# Sequential substitution of an antibody Fv against an actinomycete zinc finger domain-containing protein

The target was a zinc finger domain-containing protein from Actinomycetes, possibly shown here as a single domain.

Target sequence: MNRVDIPEILELVGISATDIAITHWHTTIGHLGIATVREAIEIHQRANTFLPTAREILDIAADIHERDNPTLQPARRHAVMTAYTLTGSLNHACPRCGAKPGDTCTAVTGLEAHAPCVARLTRKTVAA

Starting Fv, with VH and VL each numbered sequentially from its first residue: VH: QVQLKQSGPGLVQPSQSLSITCTVSGFQLEESSVHWVRQSPGKGLEWLGVIRAADYESYNTPFTSRLSINKDNSKSQVFFKMNSLQSNDTAIYYCARGSYGSLSAMEYWGQGTLVTVSA VL: DILLTQSPVILSVSPGERVSFSCRASQSSDDRLHWYQQRTNGSPRLLIKYVDELESGIPSRFSGSGSGTDFTLSINSVESEDIADYYCQQRIGRLRTFGAGTKLELK

Every structure and every effect on binding described below was computed, and none was measured.

## 1. VL Y50R/G93S/R94F

The first variant carried three VL substitutions. In CDR-L2, Tyr50 had packed on target Arg55, Glu56 and Asp59, with hydrogen bonds to Arg55 and Asp59. In CDR-L3, Gly93 had only grazed Glu66, whereas Arg94 had packed on Glu66 and hydrogen-bonded to the backbone of Asn69. Incorporating Y50R/G93S/R94F was predicted to reduce affinity severely, and the starting design remained the running best. None of the three new residues could be placed with confidence. R94F removed a positive charge facing Glu66, which may have contributed, but the three effects could not be separated.

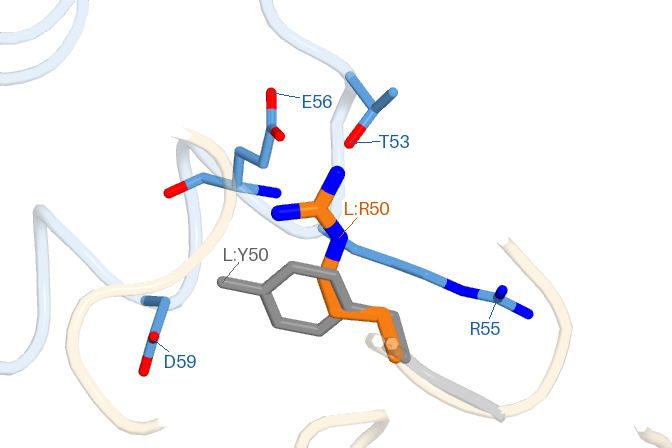
VL Y50R, with the old side chain in gray, the new one in orange and target residues Thr53, Arg55, Glu56 and Asp59 in blue. Here and below, any dashes link polar atoms that lie close in one sampled model; the text goes by what most predictions agree on, which may be fewer bonds.

## 2. VH Y100L with VL K49N/R91F

Tyr100 of CDR-H3 had packed on target Asn48 and Phe50 and formed a backbone hydrogen bond to Asn48. VL Lys49, a framework residue, had paired with Glu56. Arg91 of CDR-L3 had formed salt bridges with Asp59, Asp63 and Glu66. The triple variant was scored against the running best, and its predicted binding was judged far worse, so it was not carried forward. The model offered no reliable position for any of the new side chains. Two positive charges had been removed opposite acidic target residues, a plausible cause, although the loss of the tyrosine could not be excluded.

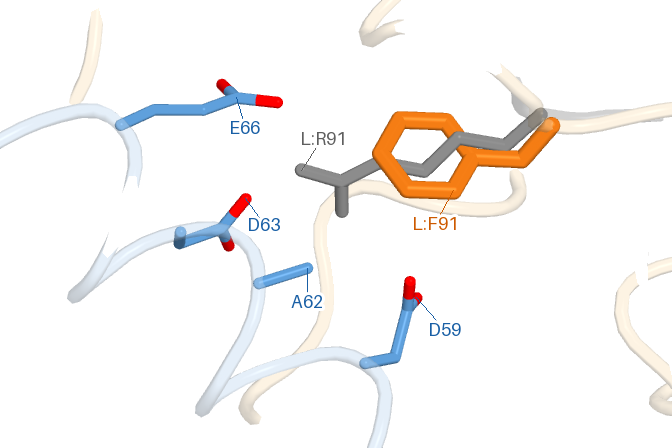
VL R91F beside target residues Asp59, Ala62, Asp63 and Glu66.

## 3. VL D30Y

Asp30 lay in CDR-L1, where it had made only marginal contact with target Leu58. In the D30Y variant, recognition of the target was predicted to be poorer, and the running best was again retained. Tyr30 had no dependable placement in the model. Its much larger side chain may have fitted badly at this edge of the interface, but the contacts did not establish the cause.

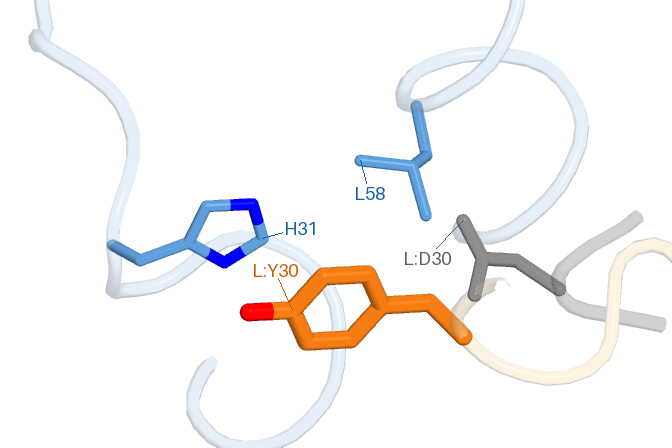
VL D30Y beside target residues His31 and Leu58.

## 4. VH L103G

Leu103, in CDR-H3, had packed its nonpolar side chain on the charged Asp63 of the target. Our calculations indicated that L103G favored complex formation with the target, and this variant became the running best. Gly103 formed a backbone hydrogen bond to Asp59 as the modelled pose shifted. Elsewhere, VH Ser58 now packed on Glu66 and VH Tyr100 on Ile43, while the salt bridge between VL Asp31 and Arg55 was lost. Removing the bulky leucine side chain may have let the loop settle closer to the target.

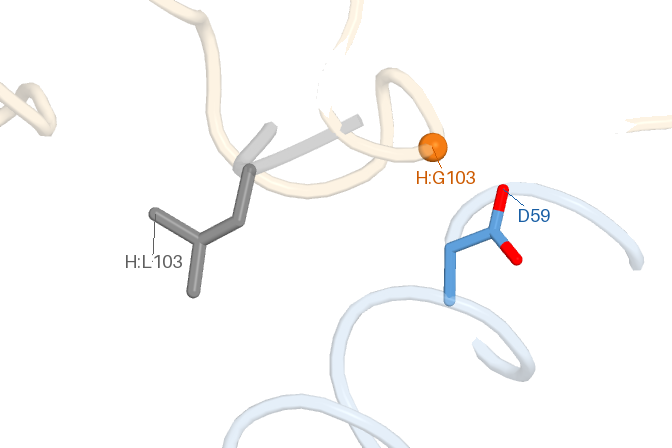
VH L103G beside target residue Asp59.

## 5. VH E31L

Glu31 of CDR-H1 had packed on target Arg46 and Ala47. Incorporating E31L was predicted not to alter affinity appreciably, and the L103G design was kept as the running best. Leu31 packed on the same two residues. The leucine was better suited to Ala47 but gave up a negative charge near Arg46, and these effects may have offset each other.

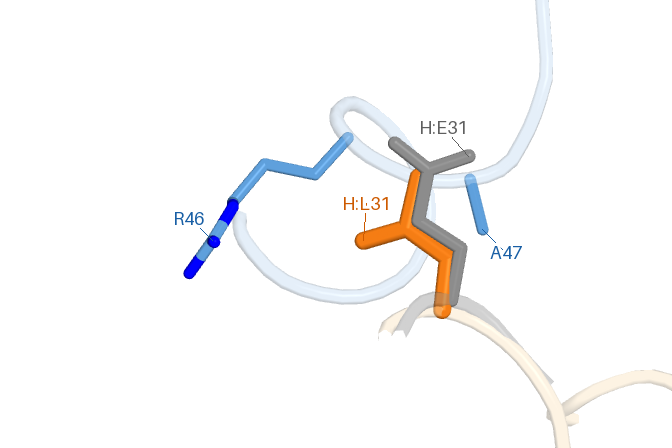
VH E31L beside target residues Arg46 and Ala47.

## 6. VH G101N with VL Y50D/R94K

Gly101 of CDR-H3 had lain at the margin of Glu56, Asp59, Ile60 and Asp63. In this pose VL Tyr50 had packed on Arg55 and Asp59 and hydrogen-bonded to Asp59, while VL Arg94 had packed on Glu66 and Thr71 and hydrogen-bonded to the backbone of Asn69. The variant was scored against the running best, and its predicted binding was judged far worse; it was set aside. No substituted residue had a trustworthy pose. Y50D placed a negative charge close to Asp59, where repulsion was likely, but the result belonged to all three changes together. Since R94K kept its positive charge, charge at position 94 was at least not enough to rescue the combination.

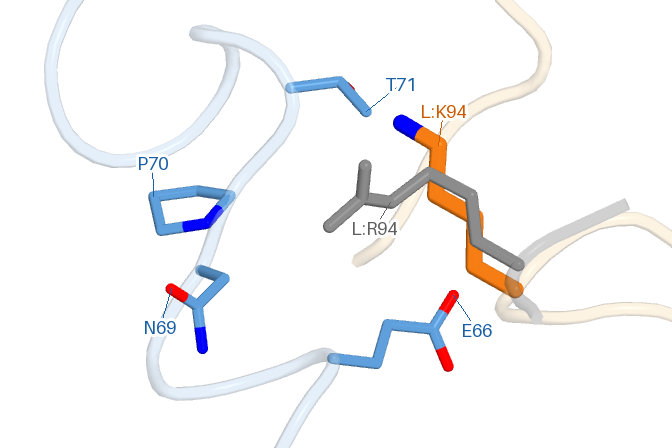
VL R94K beside target residues Glu66, Asn69, Pro70 and Thr71.

## 7. VL R91H

Arg91 had formed salt bridges with target Asp63 and Glu66. This substitution tested the position alone. In the R91H variant, recognition of the target was predicted to be much poorer, and the running best did not change. His91 could not be placed confidently. Histidine is shorter than arginine and largely uncharged near neutral pH, so it probably answered the acidic pair poorly.

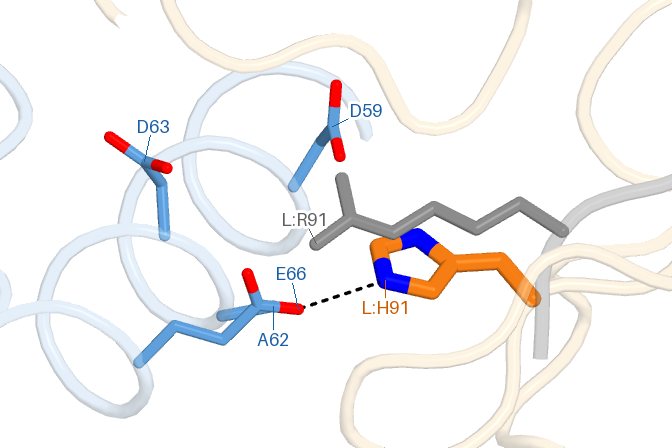
VL R91H beside target residues Asp59, Ala62, Asp63 and Glu66.

## 8. VH Y56W/S58N with VL R32F

In CDR-H2, Tyr56 had packed on target Arg67, and Ser58 had packed on and hydrogen-bonded to Glu66. In CDR-L1, Arg32 had formed a salt bridge with Asp59. Our calculations indicated that Y56W/S58N/R32F favored complex formation with the target, and all three substitutions were carried forward. Trp56 and Asn58 preserved the contacts of their predecessors, while Phe32 exchanged the salt bridge for packing on Leu58 and Asp59. VL Asp31 regained its salt bridge with Arg55, although VL Tyr50 lost its contacts with Asp59. The aromatic Phe32 may have suited the nonpolar Leu58, but the gain could not be assigned to any one change.

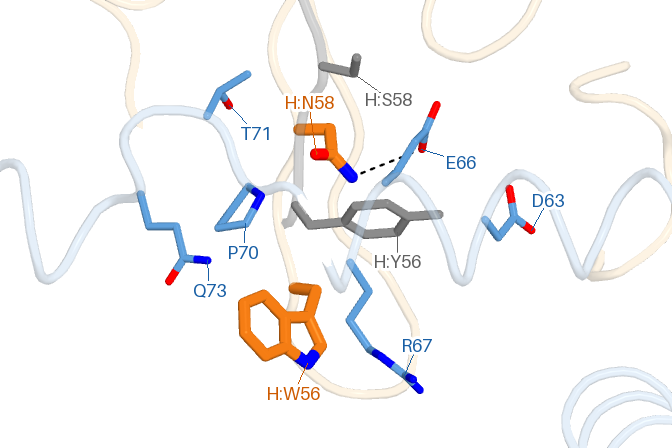
VH Y56W/S58N beside target residues Asp63, Glu66, Arg67, Pro70, Thr71 and Gln73.

## 9. VH E31V

By this stage Glu31 had no steady contact with the target. Incorporating E31V was predicted to boost affinity, and the variant became the running best. Val31 packed on target Ala47, and VH Trp56 gained packing on Ile43. A compact nonpolar side chain probably suited the small, nonpolar alanine better than a charged one that had no partner.

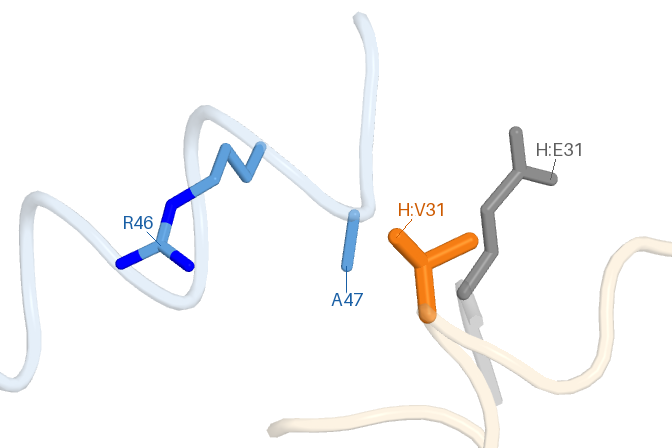
VH E31V beside target residues Arg46 and Ala47.

## 10. VL E53N

Glu53 of CDR-L2 had formed a salt bridge with target Arg55. The E53N variant was scored against the running best, and its predicted binding was judged worse, so Glu53 was kept. Asn53 made no lasting contact. In addition, VH Trp56 lost a hydrogen bond to the backbone of Asp63 and its packing on Ile64. Asparagine is polar but uncharged, and it therefore could not replace the ionic pairing with Arg55.

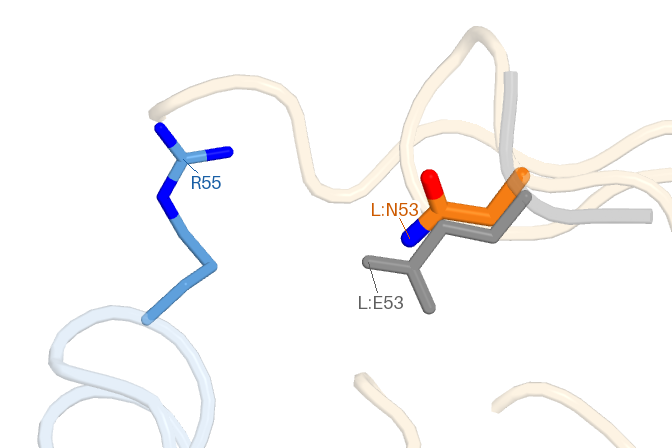
VL E53N beside target residue Arg55.

## 11. VH S102P with VL D30Y

Ser102 of CDR-H3 had formed a backbone hydrogen bond to target Asp59, and VL Asp30 had again only brushed Leu58. In the S102P/D30Y variant, recognition of the target was predicted to be better, and both substitutions entered the running best. Pro102 packed on Ile60, while Tyr30 found no stable partner. The pose shifted, and VH Tyr100 gained packing on His44 and Phe50. Nonpolar contact between proline and isoleucine may have helped, but the two substitutions were not tested separately in this background.

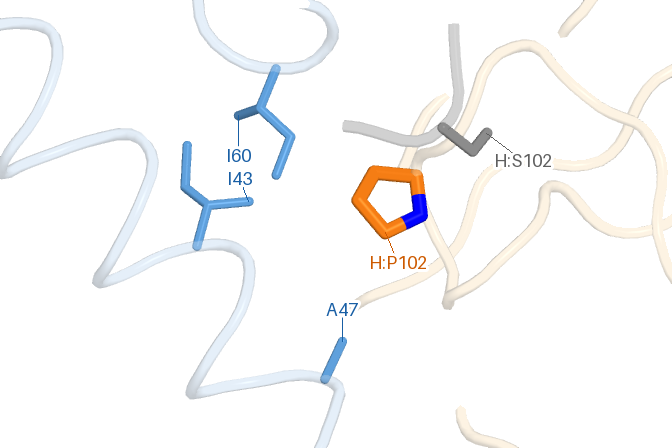
VH S102P beside target residues Ile43, Ala47 and Ile60.

## 12. VH R52S with VL Y50D/R96S

Arg52 of CDR-H2 had formed salt bridges with target Asp63 and Glu66. VL Tyr50 had packed on Arg55, Glu56 and Asp59 and hydrogen-bonded to Arg55 and Asp59, while VL Arg96 had made slight contact with Asp63. Our calculations indicated that R52S/Y50D/R96S strongly disfavored complex formation with the target, and the running best stood. The new residues had no secure placement. Together the changes removed two positive charges and added a negative one against an acidic surface, which was probably unfavorable, though the individual shares remained unknown.

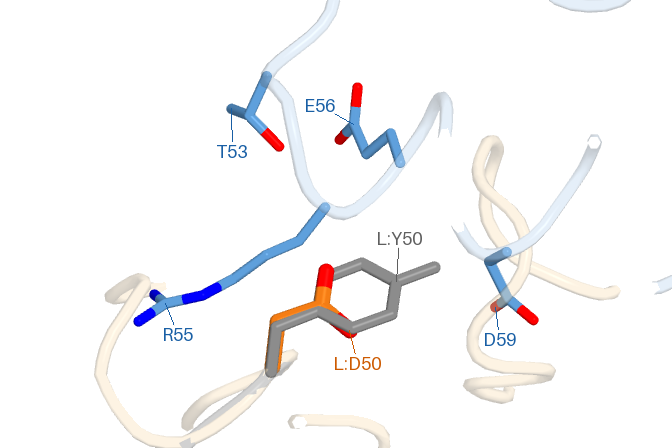
VL Y50D beside target residues Thr53, Arg55, Glu56 and Asp59.

## 13. VH V31G/R52W

Val31 had packed on target Ala47, and Arg52 had bridged to Asp63 and Glu66. Incorporating V31G/R52W was predicted to reduce affinity severely, and neither substitution was retained. Neither new residue was modelled with confidence. Tryptophan is large but uncharged, so it could not have replaced the salt bridges of Arg52; glycine also lacked the side chain that had met Ala47.

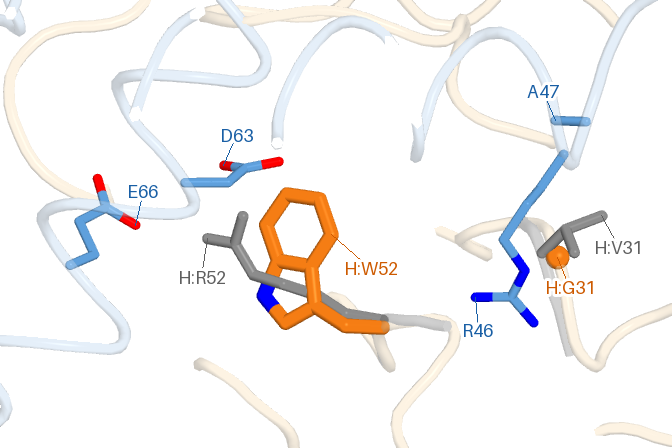
VH V31G/R52W beside target residues Arg46, Ala47, Asp63 and Glu66.

## 14. VH P102L with VL Y30D

Pro102 had packed on target Ile60, and VL Tyr30 had held no steady contact. The P102L/Y30D variant was scored against the running best, and its predicted binding was judged equivalent; the running best was left unchanged. Leu102 packed on both Ile43 and Ile60, and Asp30 returned to its marginal contact with Leu58. Leucine and proline are both nonpolar, which may explain why either was accepted beside isoleucine.

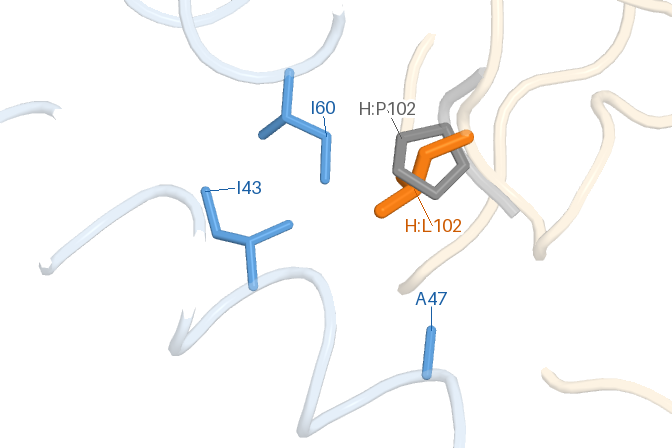
VH P102L beside target residues Ile43, Ala47 and Ile60.

## 15. VL R91N

Arg91 had now formed salt bridges with target Asp59, Asp63 and Glu66, a hydrogen bond to the backbone of Asp59, and packing on Ala62. In the R91N variant, recognition of the target was predicted to be much poorer, and Arg91 was retained. Asn91 had no well-defined pose. Its short, neutral side chain probably could not satisfy the three acidic residues.

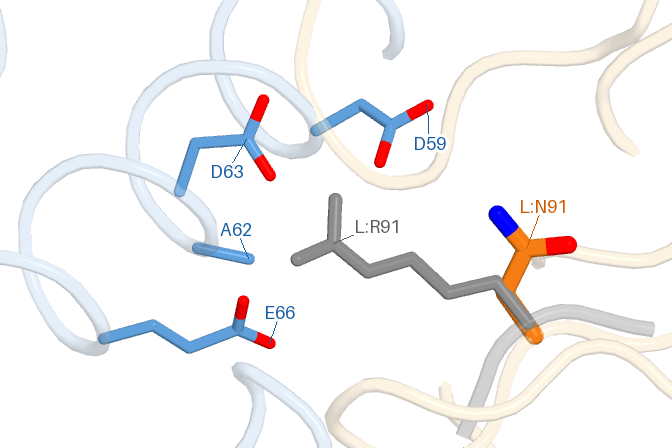
VL R91N beside target residues Asp59, Ala62, Asp63 and Glu66.

## 16. VH S104Y with VL E53V

Ser104 of CDR-H3 had hydrogen-bonded to target Asp59 through both its backbone and its side chain. VL Glu53 had hydrogen-bonded to and packed on Thr53 and bridged to Arg55, despite lying near the like-charged Glu56. Our calculations indicated that S104Y/E53V strongly disfavored complex formation with the target, and the variant was not adopted. Neither replacement settled into a credible position. Tyrosine was far bulkier than serine, and valine lacked the charge to pair with Arg55; either change, or both, may have been responsible.

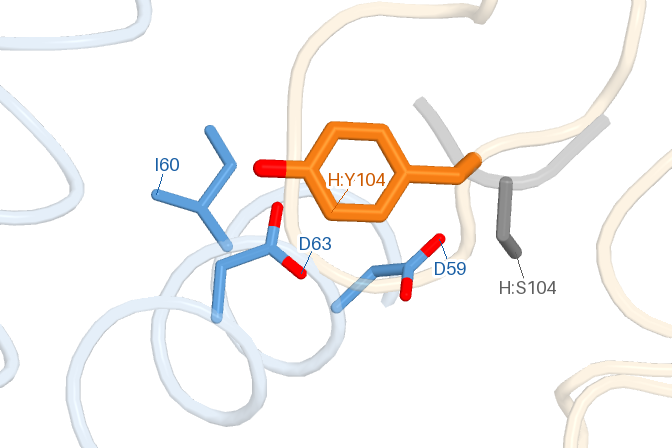
VH S104Y beside target residues Asp59, Ile60 and Asp63.

## 17. VL D52I

Asp52 of CDR-L2 had formed a salt bridge with target Arg55. Incorporating D52I was predicted to reduce affinity severely, and the running best was unchanged. Ile52 had no reliable placement. A nonpolar side chain could not pair with the arginine, which probably accounted for much of the loss.

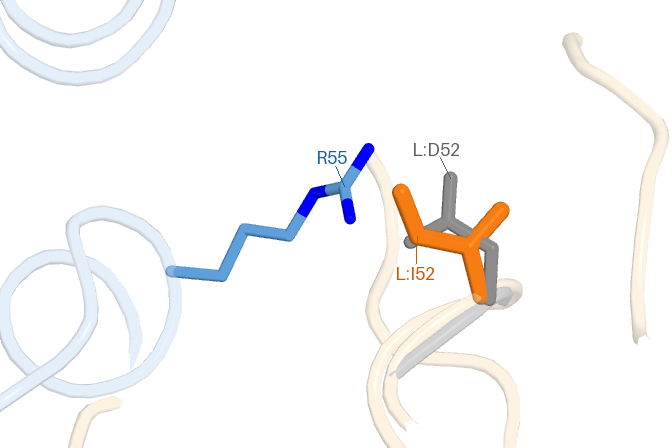
VL D52I beside target residue Arg55.

## The best design

The best design was therefore the variant from section 11. It carried VH E31V, Y56W, S58N, S102P and L103G with VL D30Y and R32F, and was predicted to bind far better than the starting Fv.

Final Fv sequence: VH: QVQLKQSGPGLVQPSQSLSITCTVSGFQLEVSSVHWVRQSPGKGLEWLGVIRAADWENYNTPFTSRLSINKDNSKSQVFFKMNSLQSNDTAIYYCARGSYGPGSAMEYWGQGTLVTVSA VL: DILLTQSPVILSVSPGERVSFSCRASQSSYDFLHWYQQRTNGSPRLLIKYVDELESGIPSRFSGSGSGTDFTLSINSVESEDIADYYCQQRIGRLRTFGAGTKLELK

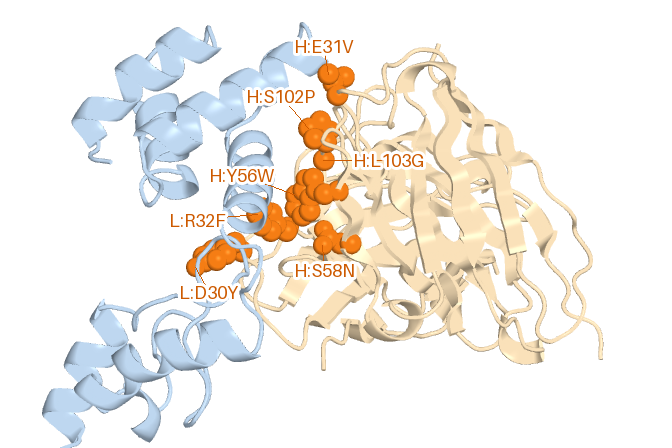
The whole final complex, with the target in pale blue, the binder in pale orange and the side chains that differ from the start as orange spheres.

## What this target wants from a binder

The predictions favored positive side chains opposite the target's acidic residues, Glu56, Asp59, Asp63 and Glu66. VL Arg91 had the clearest support: histidine and asparagine each failed alone, and phenylalanine failed in a combination. VH Arg52, VL Lys49 and VL Arg94 appeared to play similar roles, but were replaced only alongside other residues.

Target Arg55 called for the opposite charge. VL Asp52 and Glu53 were each supported by a single substitution, with the larger predicted loss at Asp52. VL Asp31 made the same kind of contact but was never varied.

Nonpolar side chains were favored where the target offered Ala47 and Ile60. Valine at VH 31 was predicted to be better than glutamate, whereas leucine had brought no gain in an earlier background. At VH 102, proline and leucine seemed interchangeable, although VL 30 changed with them each time. In CDR-H3, glycine was preferred to leucine at VH 103, and serine at VH 104 was best left small, with the caveat that its tyrosine variant also altered VL Glu53.

Aromatic residues at VH 100 and VL 50 made broad contacts and were worth keeping, though both were tested only in combinations. VH Trp56 and VL Phe32 arrived together with VH Asn58, so their separate merits remained open. Tyrosine at VL 30 was predicted to be harmful alone in the starting design but was accepted later beside VH Pro102, a reminder that a substitution should be judged in its own background.

Above all, the predictions advised against neutralizing the arginines that face the acidic surface, removing the acids that face Arg55, or placing a negative charge at VL 50.